# Nanobody design against a Streptomyces DNA ligase family protein

The target is an ATP-dependent DNA ligase family profile domain-containing protein from Streptomyces.

Target sequence: MKLDGHRMIMWRTGDGVRLQARSGRYVTAAWGDLALASYHHLPAGTVLDGKAVIATEDGRISFEAAQARAASSPTRAHRLAAQRPAHYIAFDALQLPSGNVRPRPYTERRAALLNLLAELPANTPIQAVSATTDRDTAFTWYNTLHKHGCLRTTAVSRKERGG

Starting nanobody: QVQLVESGGGLVQAGGSLRLSCTASGRTSSLNDMAWFRQAPGKEREFLATVSLSDGSTYYMDSVKGRFTISRDKGKNTVYLQMDSLKPEDTAVYYCTAIEITDYALFYWGQGTQVTVSS

Structure prediction before any mutation:
Amino acid sequence: MKLDGHRMIMWRTGDGVRLQARSGRYVTAAWGDLALASYHHLPAGTVLDGKAVIATEDGRISFEAAQARAASSPTRAHRLAAQRPAHYIAFDALQLPSGNVRPRPYTERRAALLNLLAELPANTPIQAVSATTDRDTAFTWYNTLHKHGCLRTTAVSRKERGG
Amino acid sequence: QVQLVESGGGLVQAGGSLRLSCTASGRTSSLNDMAWFRQAPGKEREFLATVSLSDGSTYYMDSVKGRFTISRDKGKNTVYLQMDSLKPEDTAVYYCTAIEITDYALFYWGQGTQVTVSS
């Protein structure tokens, strides 16, 4: 299990959204704010791989806040969402409206992800991760998010396991 | 399985107010939230505000905070959008949505109601 956020697949379908942990368990009820953001901002047929993160009032990414949200009943999770909305940091696109892109090289999927998310409003809570991030750049991640007033592309190393 | 009926739209002078309402019927016991969207001609559909049907908590997009207020009638699965200080830029079709969140977040939509703000 990853320790620095909640890994989930974001499925934007024609009439709704499904959020699914890598284990296959559905986590949509804990992350209704992300479900709304996904439905509004992503085209139908989009499937993304990424992590849910929550910033505290001081702008830092809080693993503890994400854990509290994930462990909450649906009612409590909804209340927590109103206080501290989640952001989704995408690092891969698995499907686009044009079709399944899983068979394509990662570099092509990454470019498509960046193109998709570049067209969203600047304050959208769905952002791409930067390929240059490692664990120690959590401070850089924090500074980047804080500087823009909402989550933007952040750097997360694919080798960083502990967050 | 869920039907949404909006009402309260119409023509209003700039600076005026309107109150939209939306009533959900059918299999409503599993609904979590109701929300308002709008779509102006030639523009993308815009989320405005949502309210929890369980505890009444609300969330607003910054674009409407302070001018629009979402509320609910606890006993009737009815939500309202109070729109104050209306501007010609608020002219749009306003849609009510209802959201059922289980393993899947399913969005139901109303037919929409026209709001026209004249100068």

Structures and binding effects alike are computed by a model, not measured.

1. S54->A/S57->T/T58->A/L106->R ranks better than the starting design and becomes the parent. In CDR3, L106 rests against target D15, and arginine turns that contact into a salt bridge. Of the CDR2 positions, 54 and 58 make no lasting contact and 57 only grazes the target. Framework F47 gains a backbone hydrogen bond to target H40. Arginine suits an acidic neighbour, but no single edit can be credited.

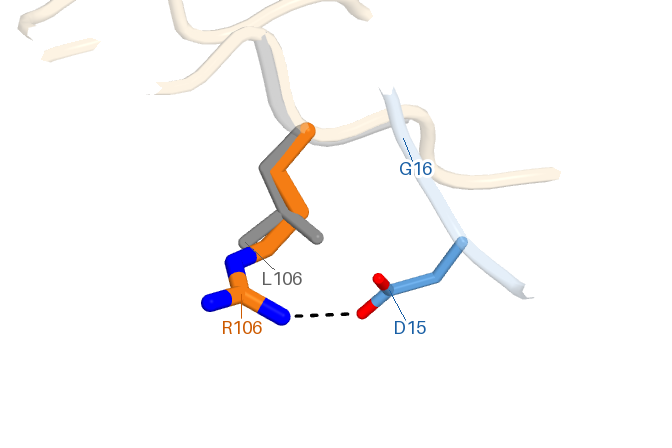
L106->R beside target D15 and G16, with the old side chain gray, the new one orange and target residues blue. Here and below, any dashes link polar atoms that lie close in one sampled model; the text goes by what most predictions agree on, which may be fewer bonds.

2. I101->R, in CDR3, is far superior by the score and is carried forward. Isoleucine lies against target T28 and A29; the longer arginine reaches G32 and P74 and hydrogen-bonds to the backbone of A29 and P74. The binder shifts: its F47 leaves target H40, its T50 meets target H78, and its D55 forms a salt bridge with target R79. The gain may owe as much to this engagement of CDR2 as to arginine itself.

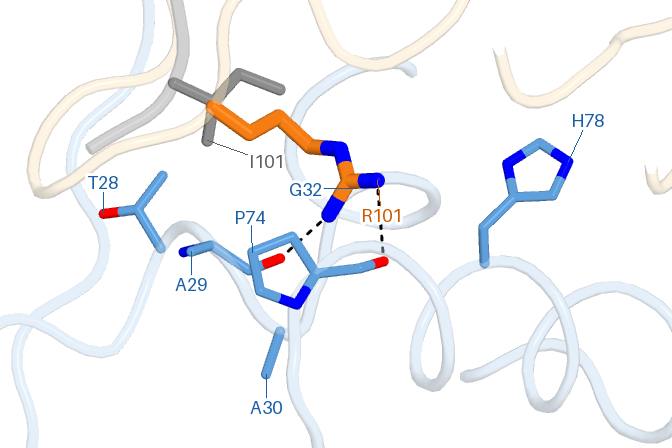
I101->R with target T28, A29, G32 and P74.

3. D33->I/R101->Y ranks about level with the parent, which stays. In CDR1, isoleucine keeps the contact with target H78 but cannot make aspartate's hydrogen bond; binder T50 now bonds to that histidine. Y101 lies against target A29 and G32, replacing arginine's hydrogen bonds with one to the G32 backbone. Neither charge seems essential, although the edits could offset each other.

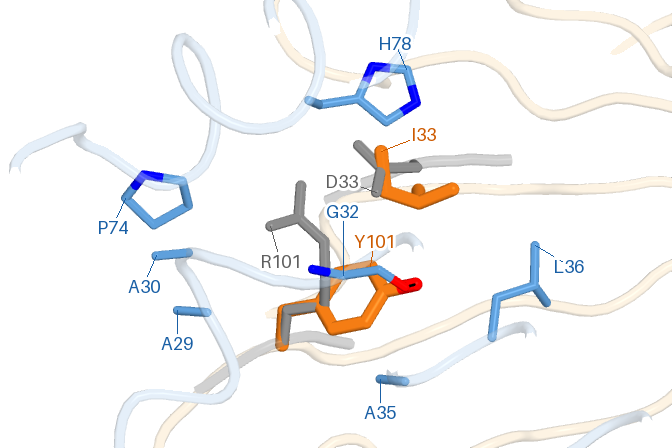
D33->I/R101->Y with target A29, G32, P74 and H78.

4. With D103->T/F107->W, both in CDR3, the modelled interface deteriorates sharply, and the mutant is dropped. In the parent, D103 touches target Y26 and makes a backbone hydrogen bond to T28, while F107 sits against target A35, L36 and Y39. The model cannot place the mutant reliably, so its contacts are unknown. Tryptophan may be too bulky for that hydrophobic patch, but its effect cannot be separated from threonine's.

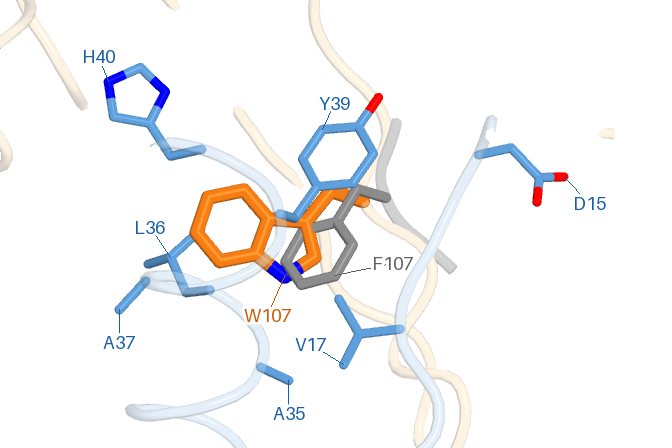
F107->W laid onto the parent's pose, near target A35, L36 and Y39.

5. A54->E/R101->E/Y104->S/F107->M ranks far worse and is set aside. No dependable binding geometry emerges. Serine removes the CDR3 tyrosine that spans target T13 and D15 through R18, and methionine replaces the ring beside target L36 and Y39. The glutamates add negative charge where A54 meets target T75 and where R101 donates hydrogen bonds to the target backbone. Any of these changes could contribute.

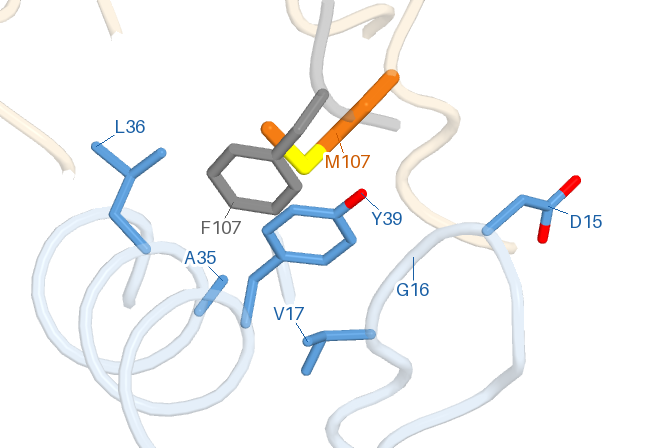
F107->M with target D15, A35, L36 and Y39.

6. T57->P/F107->L is expected to hurt greatly, so the parent stands. In CDR2, proline loses threonine's backbone hydrogen bond to target H78 and its contact with H78 and R79. L107 keeps the backbone pairing with target D15 and still touches Y39, but no longer reaches A35 or L36. The binder moves, and its D33 stops resting on target H78. Both a constrained loop and a less well filled patch are plausible causes.

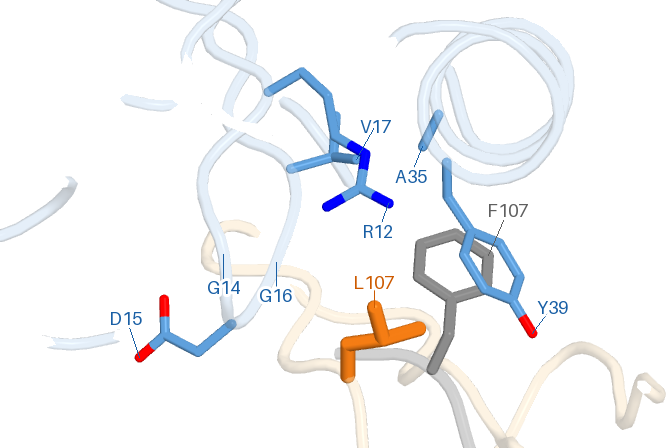
F107->L with target D15, V17, A35 and Y39.

7. Y59->D/F107->Y is far inferior by the score and is discarded. The parent's Y59, in CDR2, covers target A81 and A82, small nonpolar partners poorly suited to aspartate. Tyrosine at 107 keeps the ring but adds a hydroxyl near a largely hydrophobic surface. The model finds no trustworthy placement, so both explanations remain inferences from the parent.

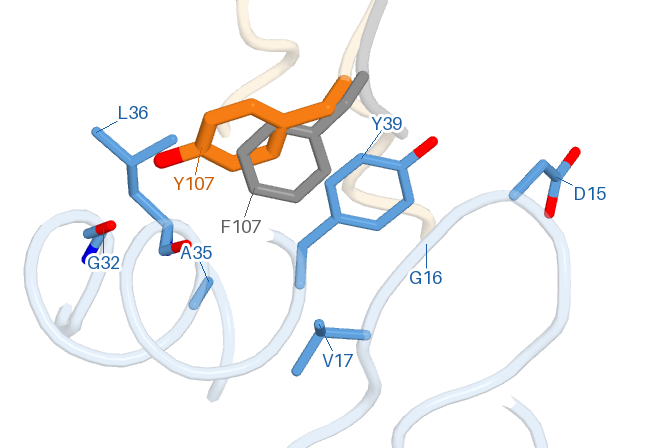
F107->Y superimposed on the parent's pose, near target A35, L36 and Y39.

8. D33->Y/V51->G/S52->V/F107->W ranks much worse, and none of its edits is kept. W107 spreads over more of the target and hydrogen-bonds to the V17 backbone, but loses the backbone pairing with target D15. Y33 trades the hydrogen bond to target H78 for one to the A29 backbone, while CDR2 positions 51 and 52 stay near H78. The binder is repositioned, and its R101 loses its bonds to target A29 and P74. The larger rings may gain contact at the expense of the overall fit.

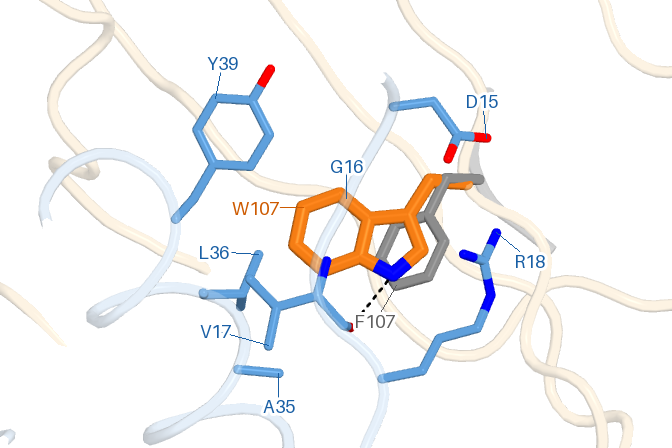
F107->W near target D15, V17, L36 and Y39, with the parent laid onto the mutant's pose.

9. M34->A improves the modelled interface, and this mutant becomes the parent. Neither side chain at this CDR1 position holds a contact with the target, and the only addition is binder F107 touching target G16. The contacts do not readily explain the gain; a smaller residue may let the binder's loops settle differently.

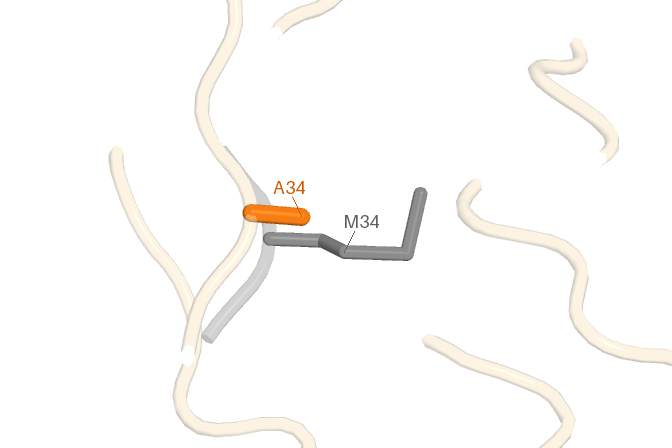
M34->A, with no target residue close enough to be drawn.

10. D33->N/S52->Y is much inferior by the score and is not adopted. Y52, in CDR2, keeps serine's contacts with target H78 and adds hydrogen bonds to T75, but N33 loses its bond to H78 and hardly reaches it. Binder D55, T57 and Y59 also lose their packing against target T75, R79 and A82, respectively. The bulky tyrosine may prop CDR2 away from the helix, though asparagine could share the blame.

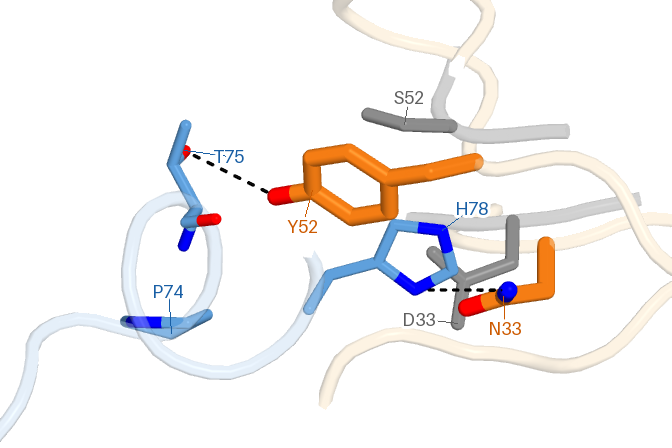
D33->N/S52->Y with target P74, T75 and H78.

11. D33->E makes no appreciable difference to the ranking, and the parent is retained. Glutamate preserves both the hydrogen bond and the packing with target H78, with only minor rearrangements around binder R101 and Y104. The position appears to have room for a slightly longer acid without profiting from it.

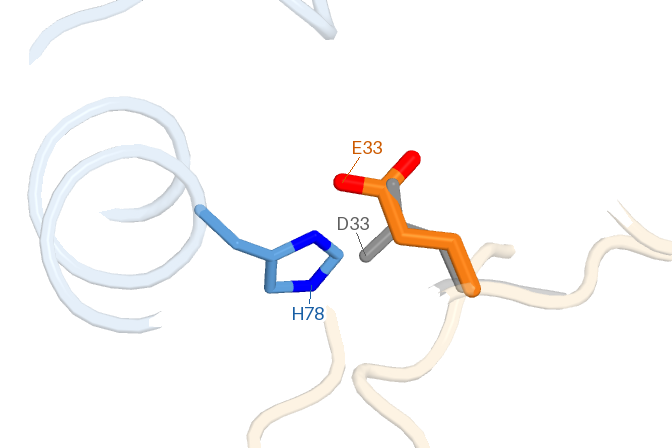
D33->E beside target H78.

12. D33->V/R101->I is expected to help, and it becomes the parent. Valine rests on target H78 without a hydrogen bond. I101, the starting residue, returns to target T28 and A29 and gives up arginine's bonds to the backbone. CDR2 stays engaged, so arginine is not needed to hold it there in this background. Compact nonpolar residues seem to suit this pair of positions, but their separate contributions are unknown.

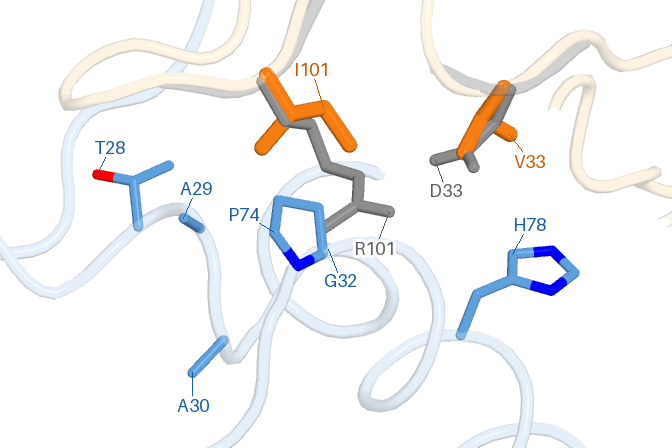
D33->V/R101->I with target T28, A29, P74 and H78.

13. R106->L is about equal by the score, so the parent keeps arginine. The salt bridge with target D15 reverts to simple packing, and binder Y59 gains contact with target A81. The charge pair appears dispensable here, which cautions against crediting it for the first mutant's gain.

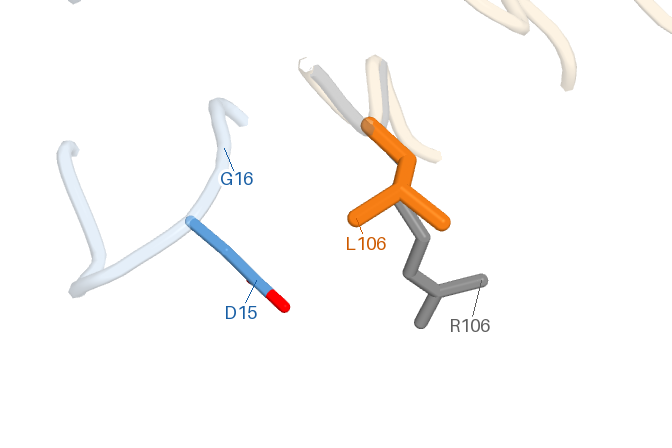
R106->L beside target D15 and G16.

14. With V51->Q/I99->S/I101->T/Y104->T, the modelled interface deteriorates severely, and the parent stays. T104 loses tyrosine's hydrogen bonds to target T13, D15 and the G16 backbone, and merely brushes V17, R18 and T28. T101 scarcely reaches target A29, while binder positions 51 and 99 have little contact to lose. The binder shifts, breaking the backbone pairing of its T102 with target A29. Loss of the tyrosine is a likely cause, though it is not isolated.

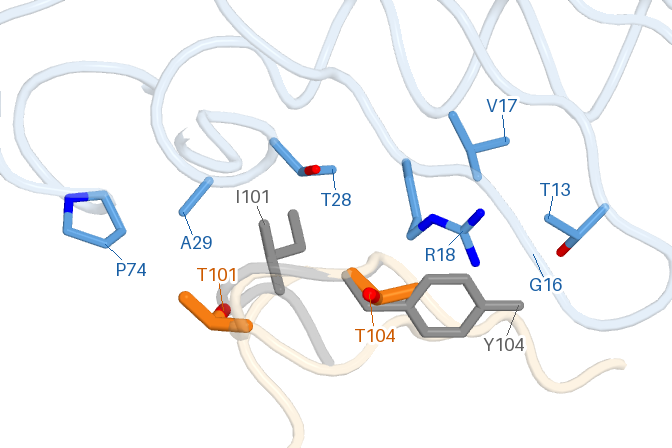
I101->T/Y104->T with target T13, V17, R18, T28 and A29.

15. T50->Q/F107->R ranks far worse and is rejected. In CDR2, Q50 loses the hydrogen bond to target H78 and only skims T153 and T154. R107 still touches target Y39 and forms a salt bridge with E160, but leaves G16, L36 and the D15 backbone. The binder sits differently, with its V33 and F47 off target H78 and L36. The new charge pair apparently cannot make up for these losses.

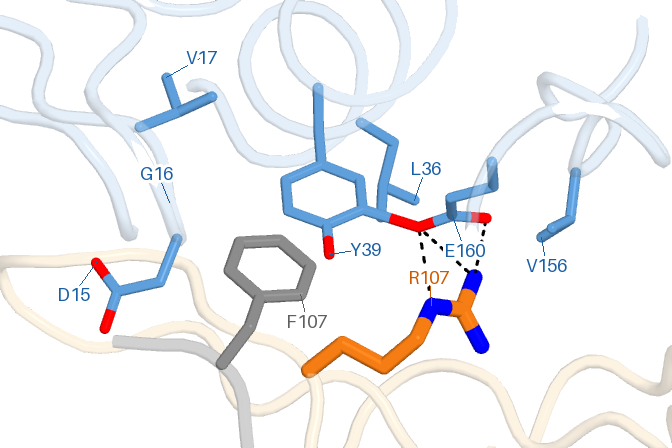
F107->R with target D15, L36, Y39 and E160.

16. A54->G is expected to be roughly neutral and is not carried forward. Without the methyl group, this CDR2 residue makes only glancing contact with target T75, while binder T57 gains a backbone hydrogen bond to target H78. Either the alanine contact matters little or the new bond compensates.

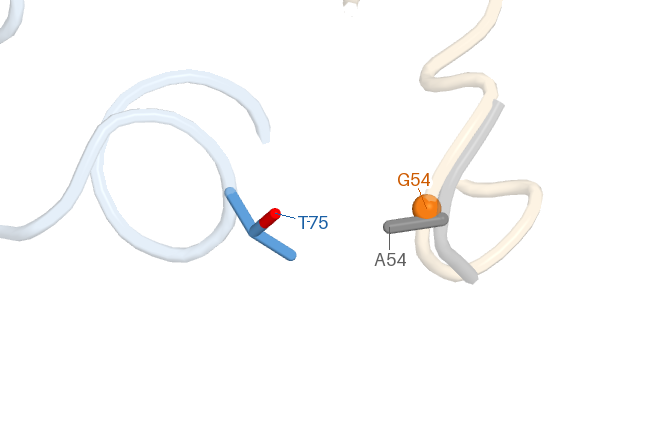
A54->G beside target T75.

17. S52->M is inferior by the score, so serine stays. Methionine keeps the contact with target H78 and extends to T75, but binder A54 and D55 come away from T75, and binder V33 from H78. As in the mutant carrying Y52, a larger side chain seems to displace its neighbours from the helix.

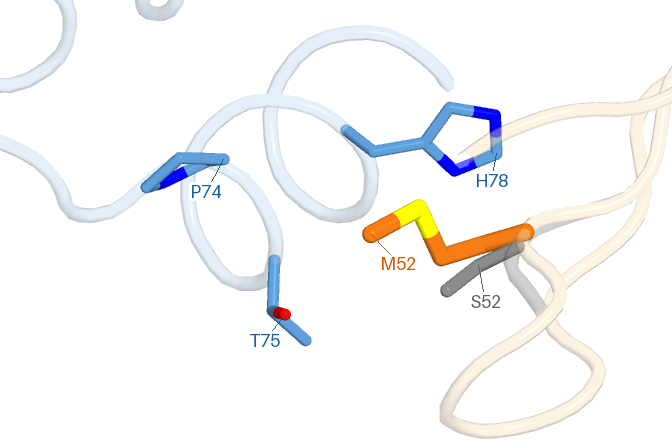
S52->M with target P74, T75 and H78.

18. T50->E is expected to hurt substantially, and the parent is unchanged. Glutamate still touches target H78 but loses threonine's hydrogen bond to it, and binder A54 and D55 lose contact with target T75. Acids at binder position 33 are tolerated beside the same histidine, so the problem is probably fitting a long, charged side chain into this particular spot.

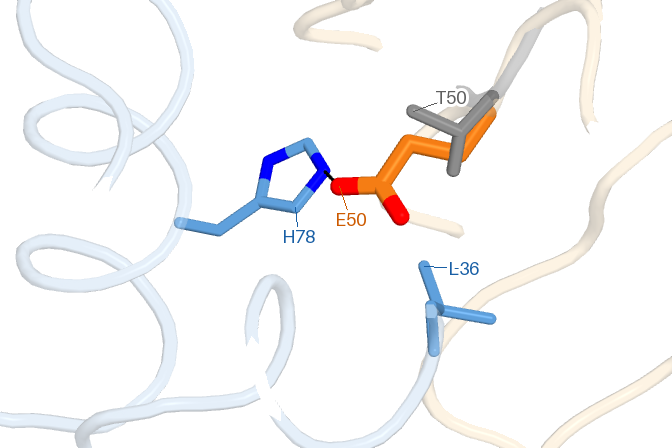
T50->E with target L36 and H78.

The best design is mutant 12, which ranks far better than the start and has a confidently predicted interface. Relative to the start it carries D33->V/M34->A/S54->A/S57->T/T58->A/L106->R.

Final sequence: QVQLVESGGGLVQAGGSLRLSCTASGRTSSLNVAAWFRQAPGKEREFLATVSLADGTAYYMDSVKGRFTISRDKGKNTVYLQMDSLKPEDTAVYYCTAIEITDYARFYWGQGTQVTVSS

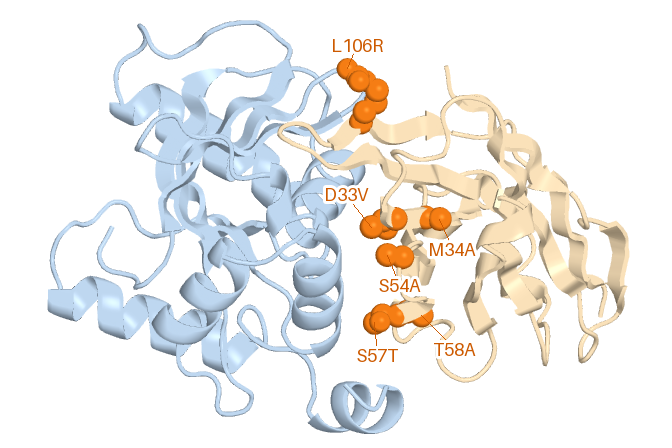
The whole final complex, with the target pale blue, the binder pale orange and side chains that differ from the start as orange spheres.

The predictions favor a binder whose CDR3 makes backbone hydrogen bonds along target D15, V17, T28 and A29 and presents two aromatic residues. Y104 supplies a ring and hydrogen bonds across the target's T13 to R18 segment, and F107 supplies a nonpolar ring against target L36 and Y39. Every mutant replacing either ranks far worse, although each also carries other edits. Framework F37, F47 and W109 add further aromatic cover over target L36, Y39 and H40.

At the target helix bearing T75, H78 and R79, the predictions favor small polar residues at binder positions 50 and 52, and single edits support keeping both threonine and serine. These appear to leave room for binder D55 to pair with target R79, and for binder T57 and Y59 to lie along the helix. Valine at 33 and isoleucine at 101 are favored as a pair, and alanine is preferred to methionine at 34 despite making no lasting contact. Position 106 accepts arginine or leucine, and 54 accepts alanine or glycine.

The changes to avoid, by these predictions, are bulk at 52, a long polar or charged side chain at 50, and replacement of Y104 or F107. A new hydrogen bond or salt bridge is not expected to help when it costs neighbouring residues their fit.